# Fitting a minibinder to integration host factor subunit alpha

The binder covers a broad surface of integration host factor subunit alpha, from Pseudomonadota: a hydrophobic patch rich in phenylalanine, spread over helices and strands and bordered by polar and charged residues.

Target sequence: MSKTVTKNDLIQVVIDNSTLTRQDAYKLVEDFFDVMTKSLEDGDEVKVSGFGNFILRDKNPRVGRNPKTKEEFPISARRVVSFHTSNLLKEQIKDYKPE

The starting design is a 93-residue minibinder with five helices: SLLAEVLRTGSSEALERYRSALEDLSREARRDGGRGRTRLNALLSEFFQSLERLSSSDARKLAAAMAAAMIEEFGVDDESKRQLERFIRAAQQ

Here is the predicted structure of the unmutated complex.
Amino acid sequence: MSKTVTKNDLIQVVIDNSTLTRQDAYKLVEDFFDVMTKSLEDGDEVKVSGFGNFILRDKNPRVGRNPKTKEEFPISARRVVSFHTSNLLKEQIKDYKPE
Amino acid sequence: SLLAEVLRTGSSEALERYRSALEDLSREARRDGGRGRTRLNALLSEFFQSLERLSSSDARKLAAAMAAAMIEEFGVDDESKRQLERFIRAAQQ
């Protein structure tokens, strides 16, 4: 039975393909996500060649209005990440045949 | 490169040099803009590409693990989440 894929599986890939301990592989992975998060928070695009692009977008802040009273009230903005997959990744996934 | 040395040796000293370089580059990206961001993105791309080259029989596992980690770490919009989940499922077939 397949298990749910998680961030720990990425750490395992690092361990399997290096001489790092699990602790050091965890630190390496954590650092990459921290750096990506900070870039996104600054409004920058994160481009990972061979995988895809990420950009943090603000959901448009809106002003709601009570139609009876005409009073306005804010609808808070929020930040979400948009992901755009690379063509290379699409080709790798679609052509792969499991054994 | 610093990353290749880390992956090959597992040295604590190499890891600390690499982590320090990441932090310095992140700070420079915040100050200088374009050139620092380009270098930072190149270093992030090197991470994925280096693992992909080393784990060619595990490339689908790498892609699925990256997608899952992105969903866990980022508040992705609904369309992006569906796309990443689709790739995870396809990679597990």

All structures and changes in binding here are predictions, not measurements. Each round applies substitutions to the incumbent, the best design so far, and only an improvement replaces it.

## Round 1: F48Y

True or false: F48Y would outperform the starting design.

Prediction: True, and it becomes the incumbent. On helix 3, either ring rests against target V48, G50 and F51. Tyrosine adds a hydroxyl while preserving this packing, but its unchanged contacts leave the gain unexplained.

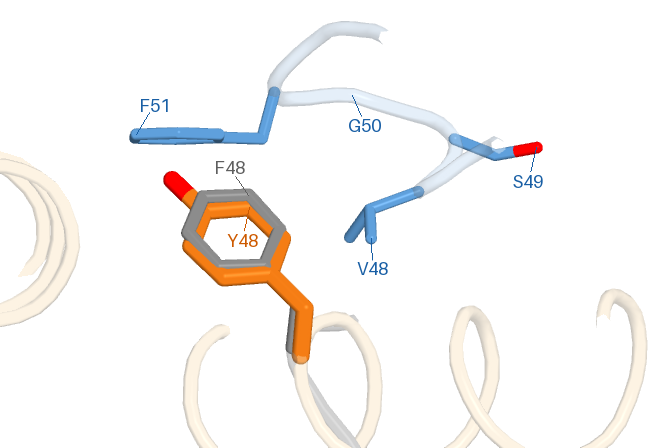
F48Y beside target V48, G50 and F51, with the old side chain gray, the new orange and the target blue. Dashes in these pictures mark polar contacts in a single prediction; a bond that most other predictions lack is treated as absent in the text.

## Round 2: S45E+F47N+A69G+F87Y

Is S45E+F47N+A69G+F87Y deleterious to binding?

Prediction: Yes, severely, and the binder cannot be placed reliably. Asparagine removes a ring that lay against target L28 and F32, and glycine may loosen helix 4, but no substitution can be blamed individually.

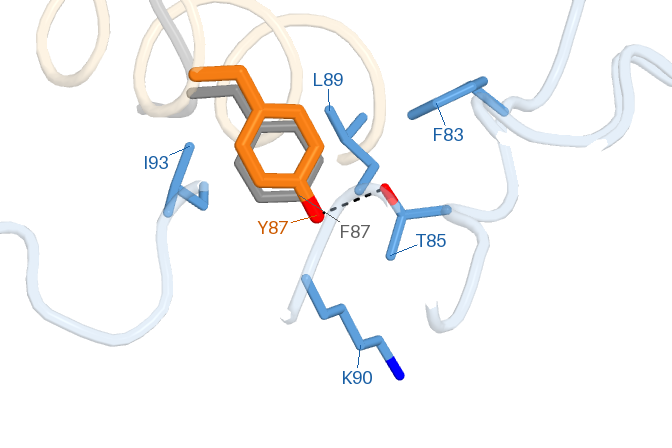
F87Y with target F83, T85, L89 and I93.

## Round 3: L44Y+F47R+S80Y+Q92E

Should we consider L44Y+F47R+S80Y+Q92E a downgrade?

Prediction: Yes, a large one, with no dependable model of the complex. Binder L44 and F47 both face target F32 in the incumbent, where extra bulk or a buried charge plausibly fits poorly.

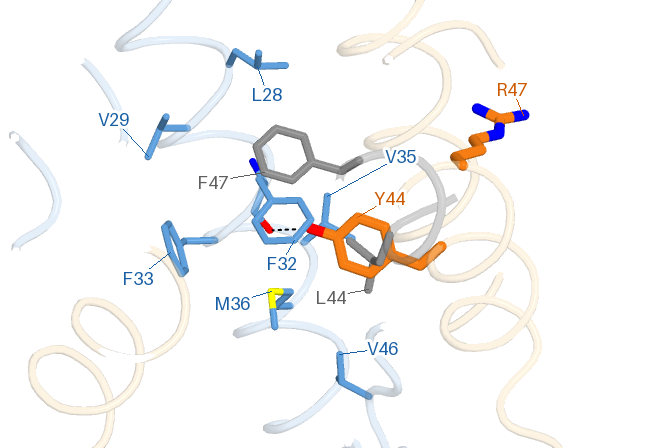
L44Y+F47R with target L28, F32, V35 and M36.

## Round 4: L51Y+D77L+A91V

How does L51Y+D77L+A91V stack up against the incumbent?

Prediction: Behind it. The binder loop carrying position 77 loses hydrogen bonds to target S82 and the V81 backbone, which may outweigh V91's closer packing against target I93. Position 51 also shifts from target V14 to N17.

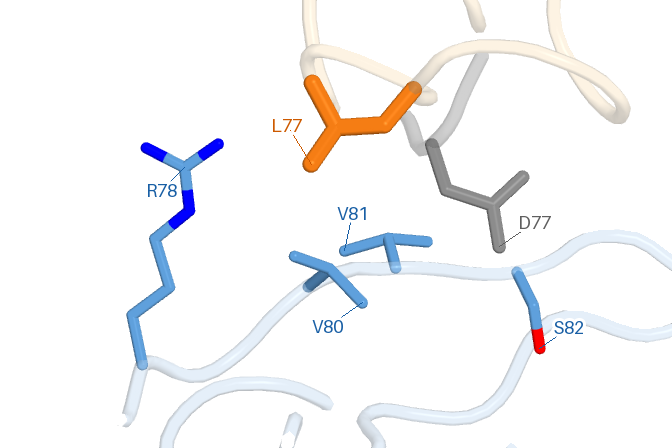
D77L with target V80, V81 and S82.

## Round 5: E52L+F74L

Does E52L+F74L strengthen the binder's hold?

Prediction: Yes, and both substitutions carry forward. The smaller loop residue L74 keeps target M36 and L40, exchanging F33, T37 and V81 for F54. L52 grazes target Q92, where glutamate had no steady partner. Either change could be responsible.

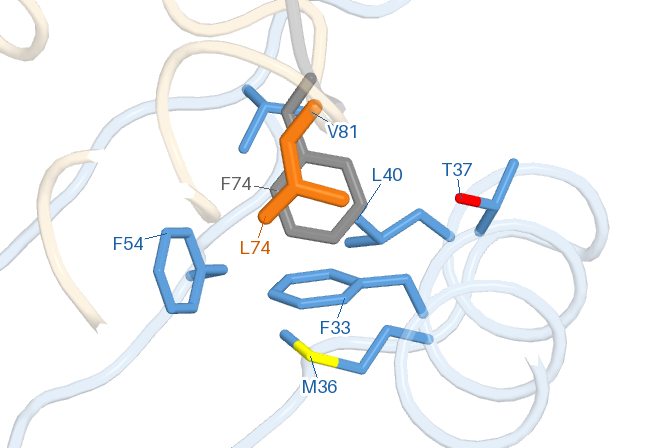
F74L with target F33, M36, L40 and F54.

## Round 6: L25H+L62F+R86E

True or false: L25H+L62F+R86E would outperform the incumbent.

Prediction: False, it would underperform. F62 adds target L10 to an existing V13 contact, while H25 and E86 have no stable partners. These contacts do not explain the decline.

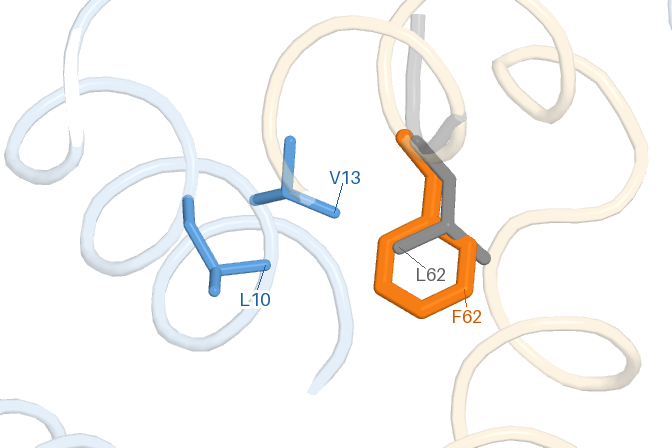
L62F with target L10 and V13.

## Round 7: A63Q

Does A63Q harm binding?

Prediction: No, it is neutral. Where alanine on helix 4 only skims the target, glutamine reaches its L89 and hydrogen-bonds to its Q92. The cost of stripping water from the amide may cancel the benefit.

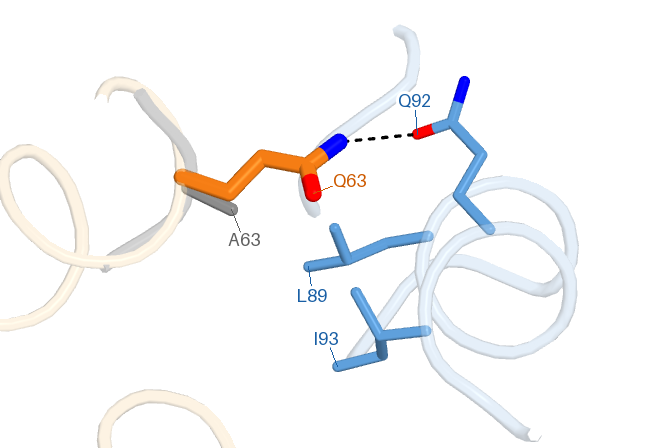
A63Q with target L89, Q92 and I93.

## Round 8: S45E+A69E+Q83R

Is S45E+A69E+Q83R a downgrade?

Prediction: Yes, a steep one. E69 gains a salt bridge to target K7 but puts charge beside its F33. E45 loses serine's hydrogen bonds to the target's K47 and S49 backbone, and R83 trades packing on target F83 for a backbone hydrogen bond. Positions 45 and 69 may need small residues.

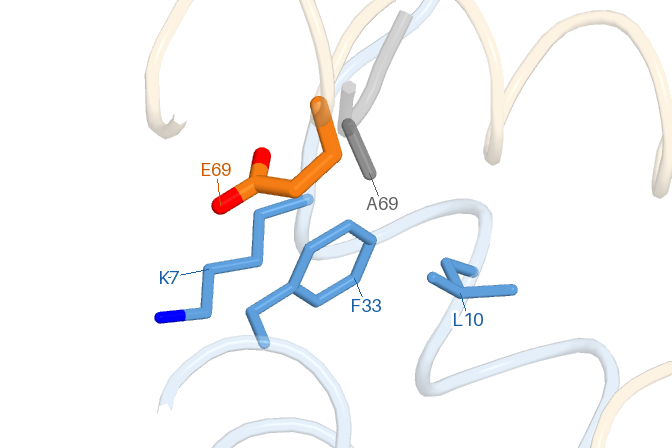
A69E with target K7, L10 and F33.

## Round 9: V6D+L7A+Y48I

Where does V6D+L7A+Y48I stand against the incumbent?

Prediction: Far behind. Helix 1 lets go of target S18, T19, L20 and L28, while I48 keeps target V48 and F51 but loses G50. Both sites may contribute.

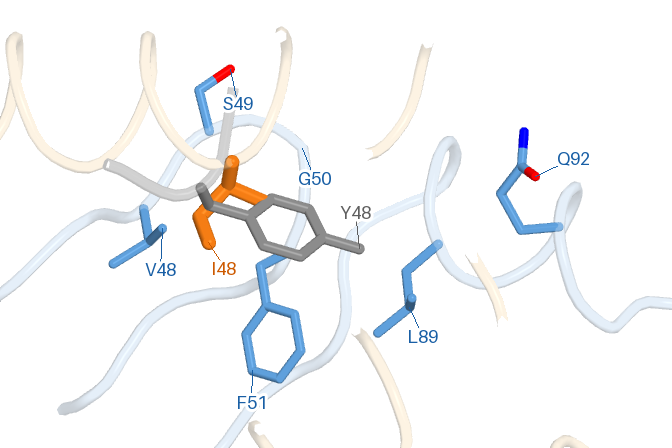
Y48I with target V48, G50 and F51.

## Round 10: R30L+R86Y+Q92L

Does R30L+R86Y+Q92L tighten binding?

Prediction: No, it stays roughly where it was. L30 forfeits a salt bridge to target D42, and L92 a hydrogen bond to target K3. Y86 settles against target Y96, perhaps compensating.

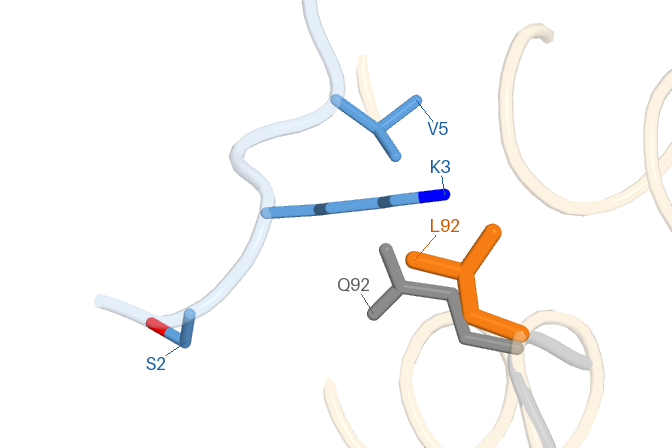
Q92L with target S2, K3 and V5.

## Round 11: L54R+S55A+M70A

True or false: L54R+S55A+M70A would beat the incumbent.

Prediction: True, and all three are kept. On helix 3, R54 replaces packing against target N17 with a hydrogen bond to its backbone, and A55 now lies against that residue. A70 retains target F54 but gives up F32, F33, M36 and F51. Removing methionine might relieve crowding, though its effect is not isolated.

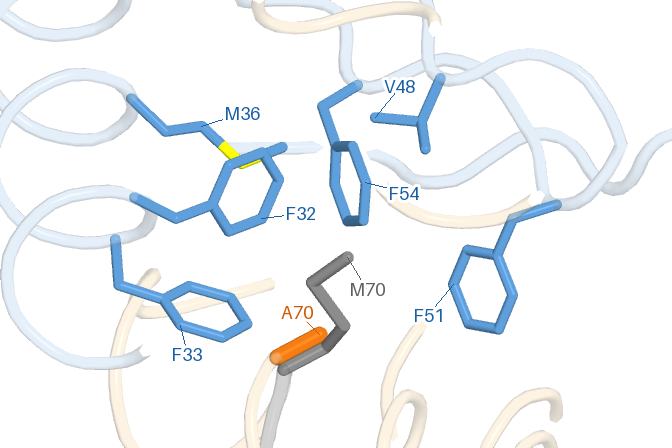
M70A with target F32, F33, M36, F51 and F54.

## Round 12: L52E+R54S+E73P

Is L52E+R54S+E73P deleterious?

Prediction: Yes, strongly. E52 gains a hydrogen bond to target Q92, but S54 loses one to target N17, and P73 loses the salt bridge to target K7. Proline, lacking a backbone amide hydrogen, may also distort the end of helix 4.

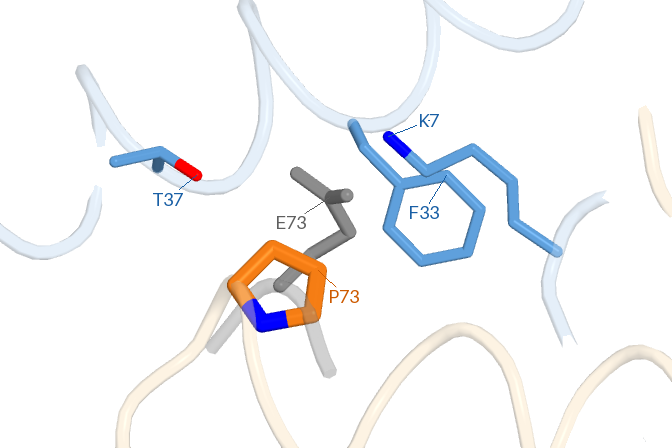
E73P with target K7, F33 and T37.

## Round 13: M66G+E73D

Should M66G+E73D count as a downgrade?

Prediction: Yes. D73 preserves glutamate's contacts, including the salt bridge to target K7. Suspicion therefore falls on G66, which abandons methionine's packing against target F32, F33 and F51 and may destabilize helix 4.

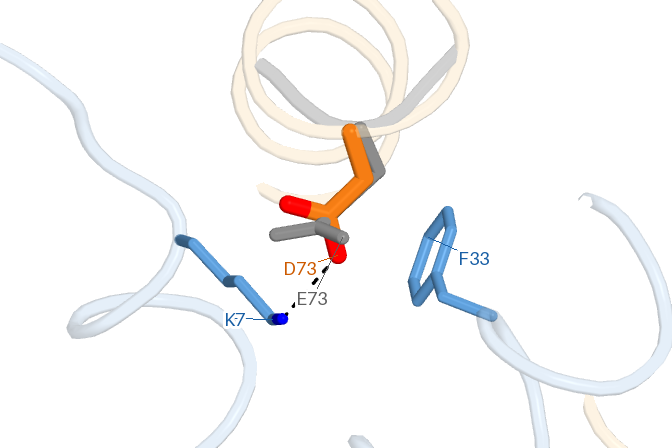
E73D with target K7 and F33.

## Round 14: E23R+S26L+E73T+F87L

How does E23R+S26L+E73T+F87L compare with the incumbent?

Prediction: Ahead of it, so all four carry forward. On helix 2, R23 pairs with target D31, which glutamate would tend to repel, and L26 covers target V35 and K38, where serine hardly reached. These gains may outweigh the losses: T73 keeps target F33 but drops K7, and L87 retains only target L89 and Y96.

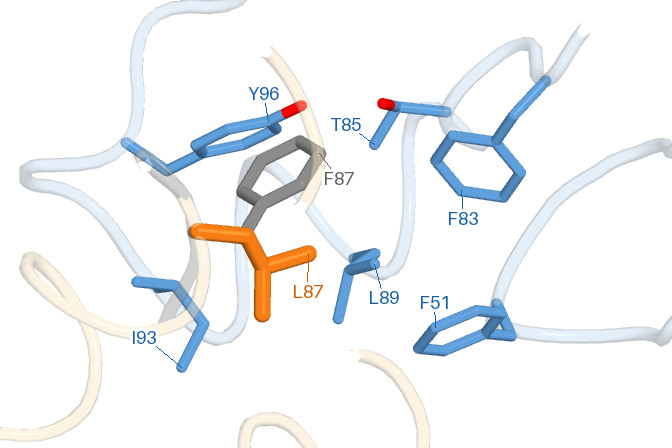
F87L with target F83, L89, I93 and Y96.

## Round 15: L44M+S45K+Y48A

Does L44M+S45K+Y48A improve the binder's grip?

Prediction: No, binding weakens. A48 loses tyrosine's packing against target G50 and F51, plus the hydrogen bond it by now makes to target Q92. K45 loses a bond to the target's K47 backbone, while M44 keeps similar packing. The missing ring is a plausible cause.

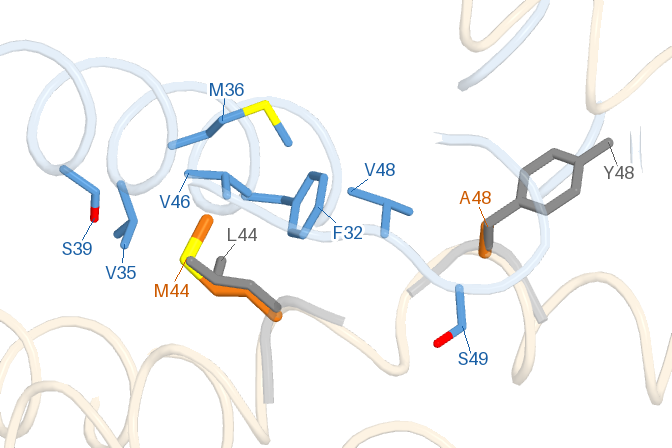
L44M+Y48A with target F32, M36, V48 and S49.

## Round 16: V76M

True or false: V76M would outperform the incumbent.

Prediction: False, the two would tie. This loop position moves from target V81 to F54 and F83, apparently an even exchange of hydrophobic contacts.

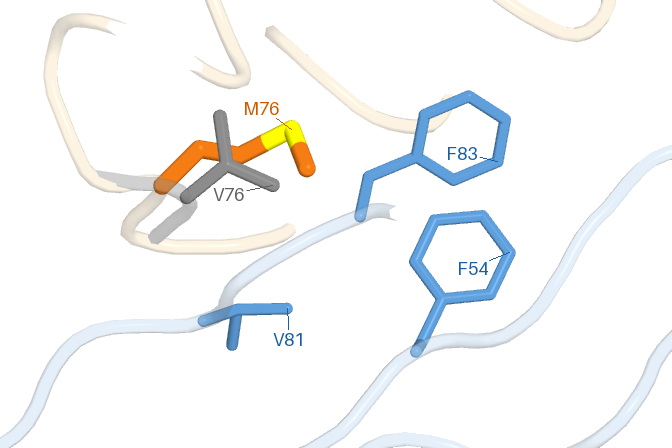
V76M with target F54, V81 and F83.

## Round 17: A63L

Is A63L detrimental to binding?

Prediction: Yes. Leucine adds target L89 to alanine's I93 contact, but elsewhere binder L26 loses target V35 and binder L44 loses target V46. Since the similarly sized glutamine is neutral in an earlier incumbent, leucine's branched shape or the altered surroundings may be the problem.

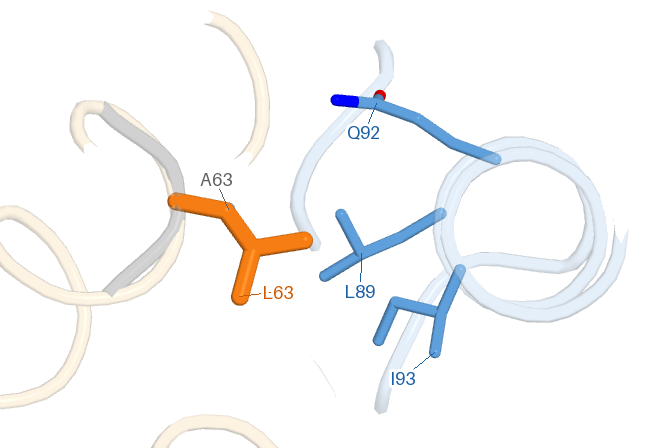
A63L with target L89, Q92 and I93.

## Round 18: R30L+L74R+R86Y

Would R30L+L74R+R86Y be a step down?

Prediction: No, essentially a lateral move. R74 leaves target F33, M36, T37 and F54 for a salt bridge with E41. L30 loses the bridge to target D42, and Y86 shifts onto target Y96. The trades seem to balance.

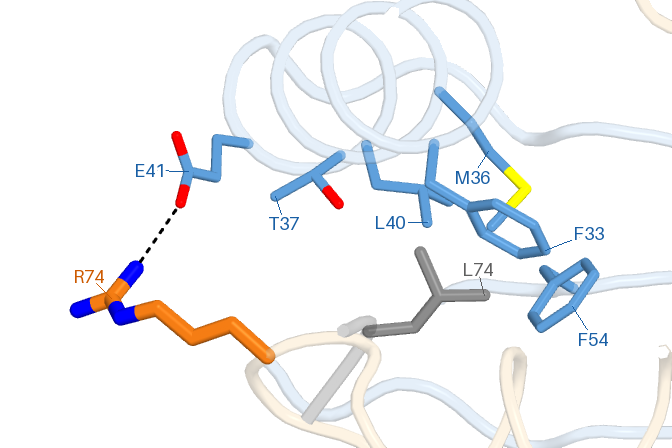
L74R with target F33, M36, E41 and F54.

## Round 19: D32E+L43A+D58E+R86E

How does D32E+L43A+D58E+R86E stack up?

Prediction: Roughly level. Binder positions 32 and 43 have no lasting target contact before or after. E58 keeps the hydrogen bond to target N17 while avoiding the like-charged D16, and E86 swaps target K97 and E99 for Y96.

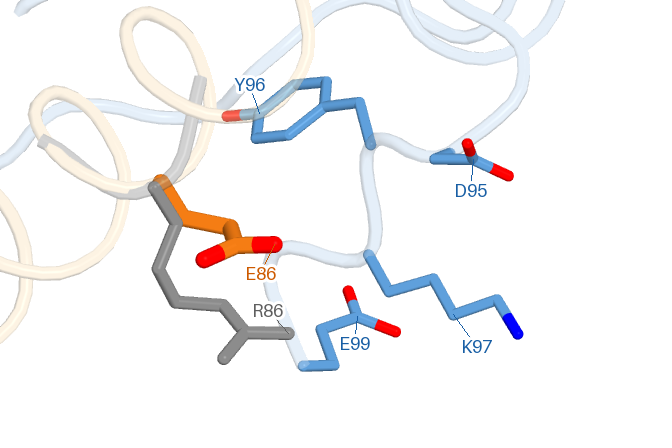
R86E with target Y96, K97 and E99.

## The resulting design

The best design comes from round 14 and is predicted to bind far better than the start. It carries E23R+S26L+F48Y+E52L+L54R+S55A+M70A+E73T+F74L+F87L.

Final sequence: SLLAEVLRTGSSEALERYRSALRDLLREARRDGGRGRTRLNALLSEFYQSLLRRASSDARKLAAAMAAAAIETLGVDDESKRQLERLIRAAQQ

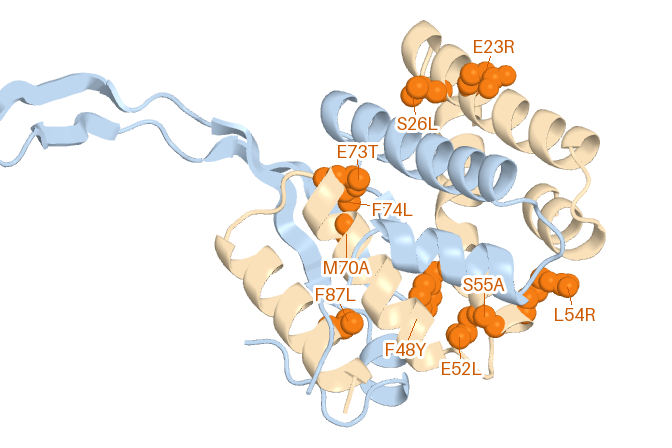
The final complex, with the target pale blue, the binder pale orange and substituted side chains as orange spheres.

## What this target wants

The predictions favor a hydrophobic center, with binder L44, F47, Y48 and M66 over target F32, F33, M36 and F51. Tyrosine at 48 is the only improvement isolated by a single substitution. Small residues appear to suit positions 45, 63, 69 and 70, and leucine fits at 26, 74 and 87.

Around that center, the favored design places R23 by target D31, R54 by the target's N17 backbone, and S45 and D77 along the target's strands. Positions 30 and 86 look tolerant, and the salt bridge from position 73 appears dispensable.

Mostly on the evidence of combined substitutions, the predictions discourage polar residues at 47, removing the ring at 48, charge at 45 or 69, and glycine or proline in helix 4. They also caution against adding bulk merely to gain a contact, as leucine at 63 shows.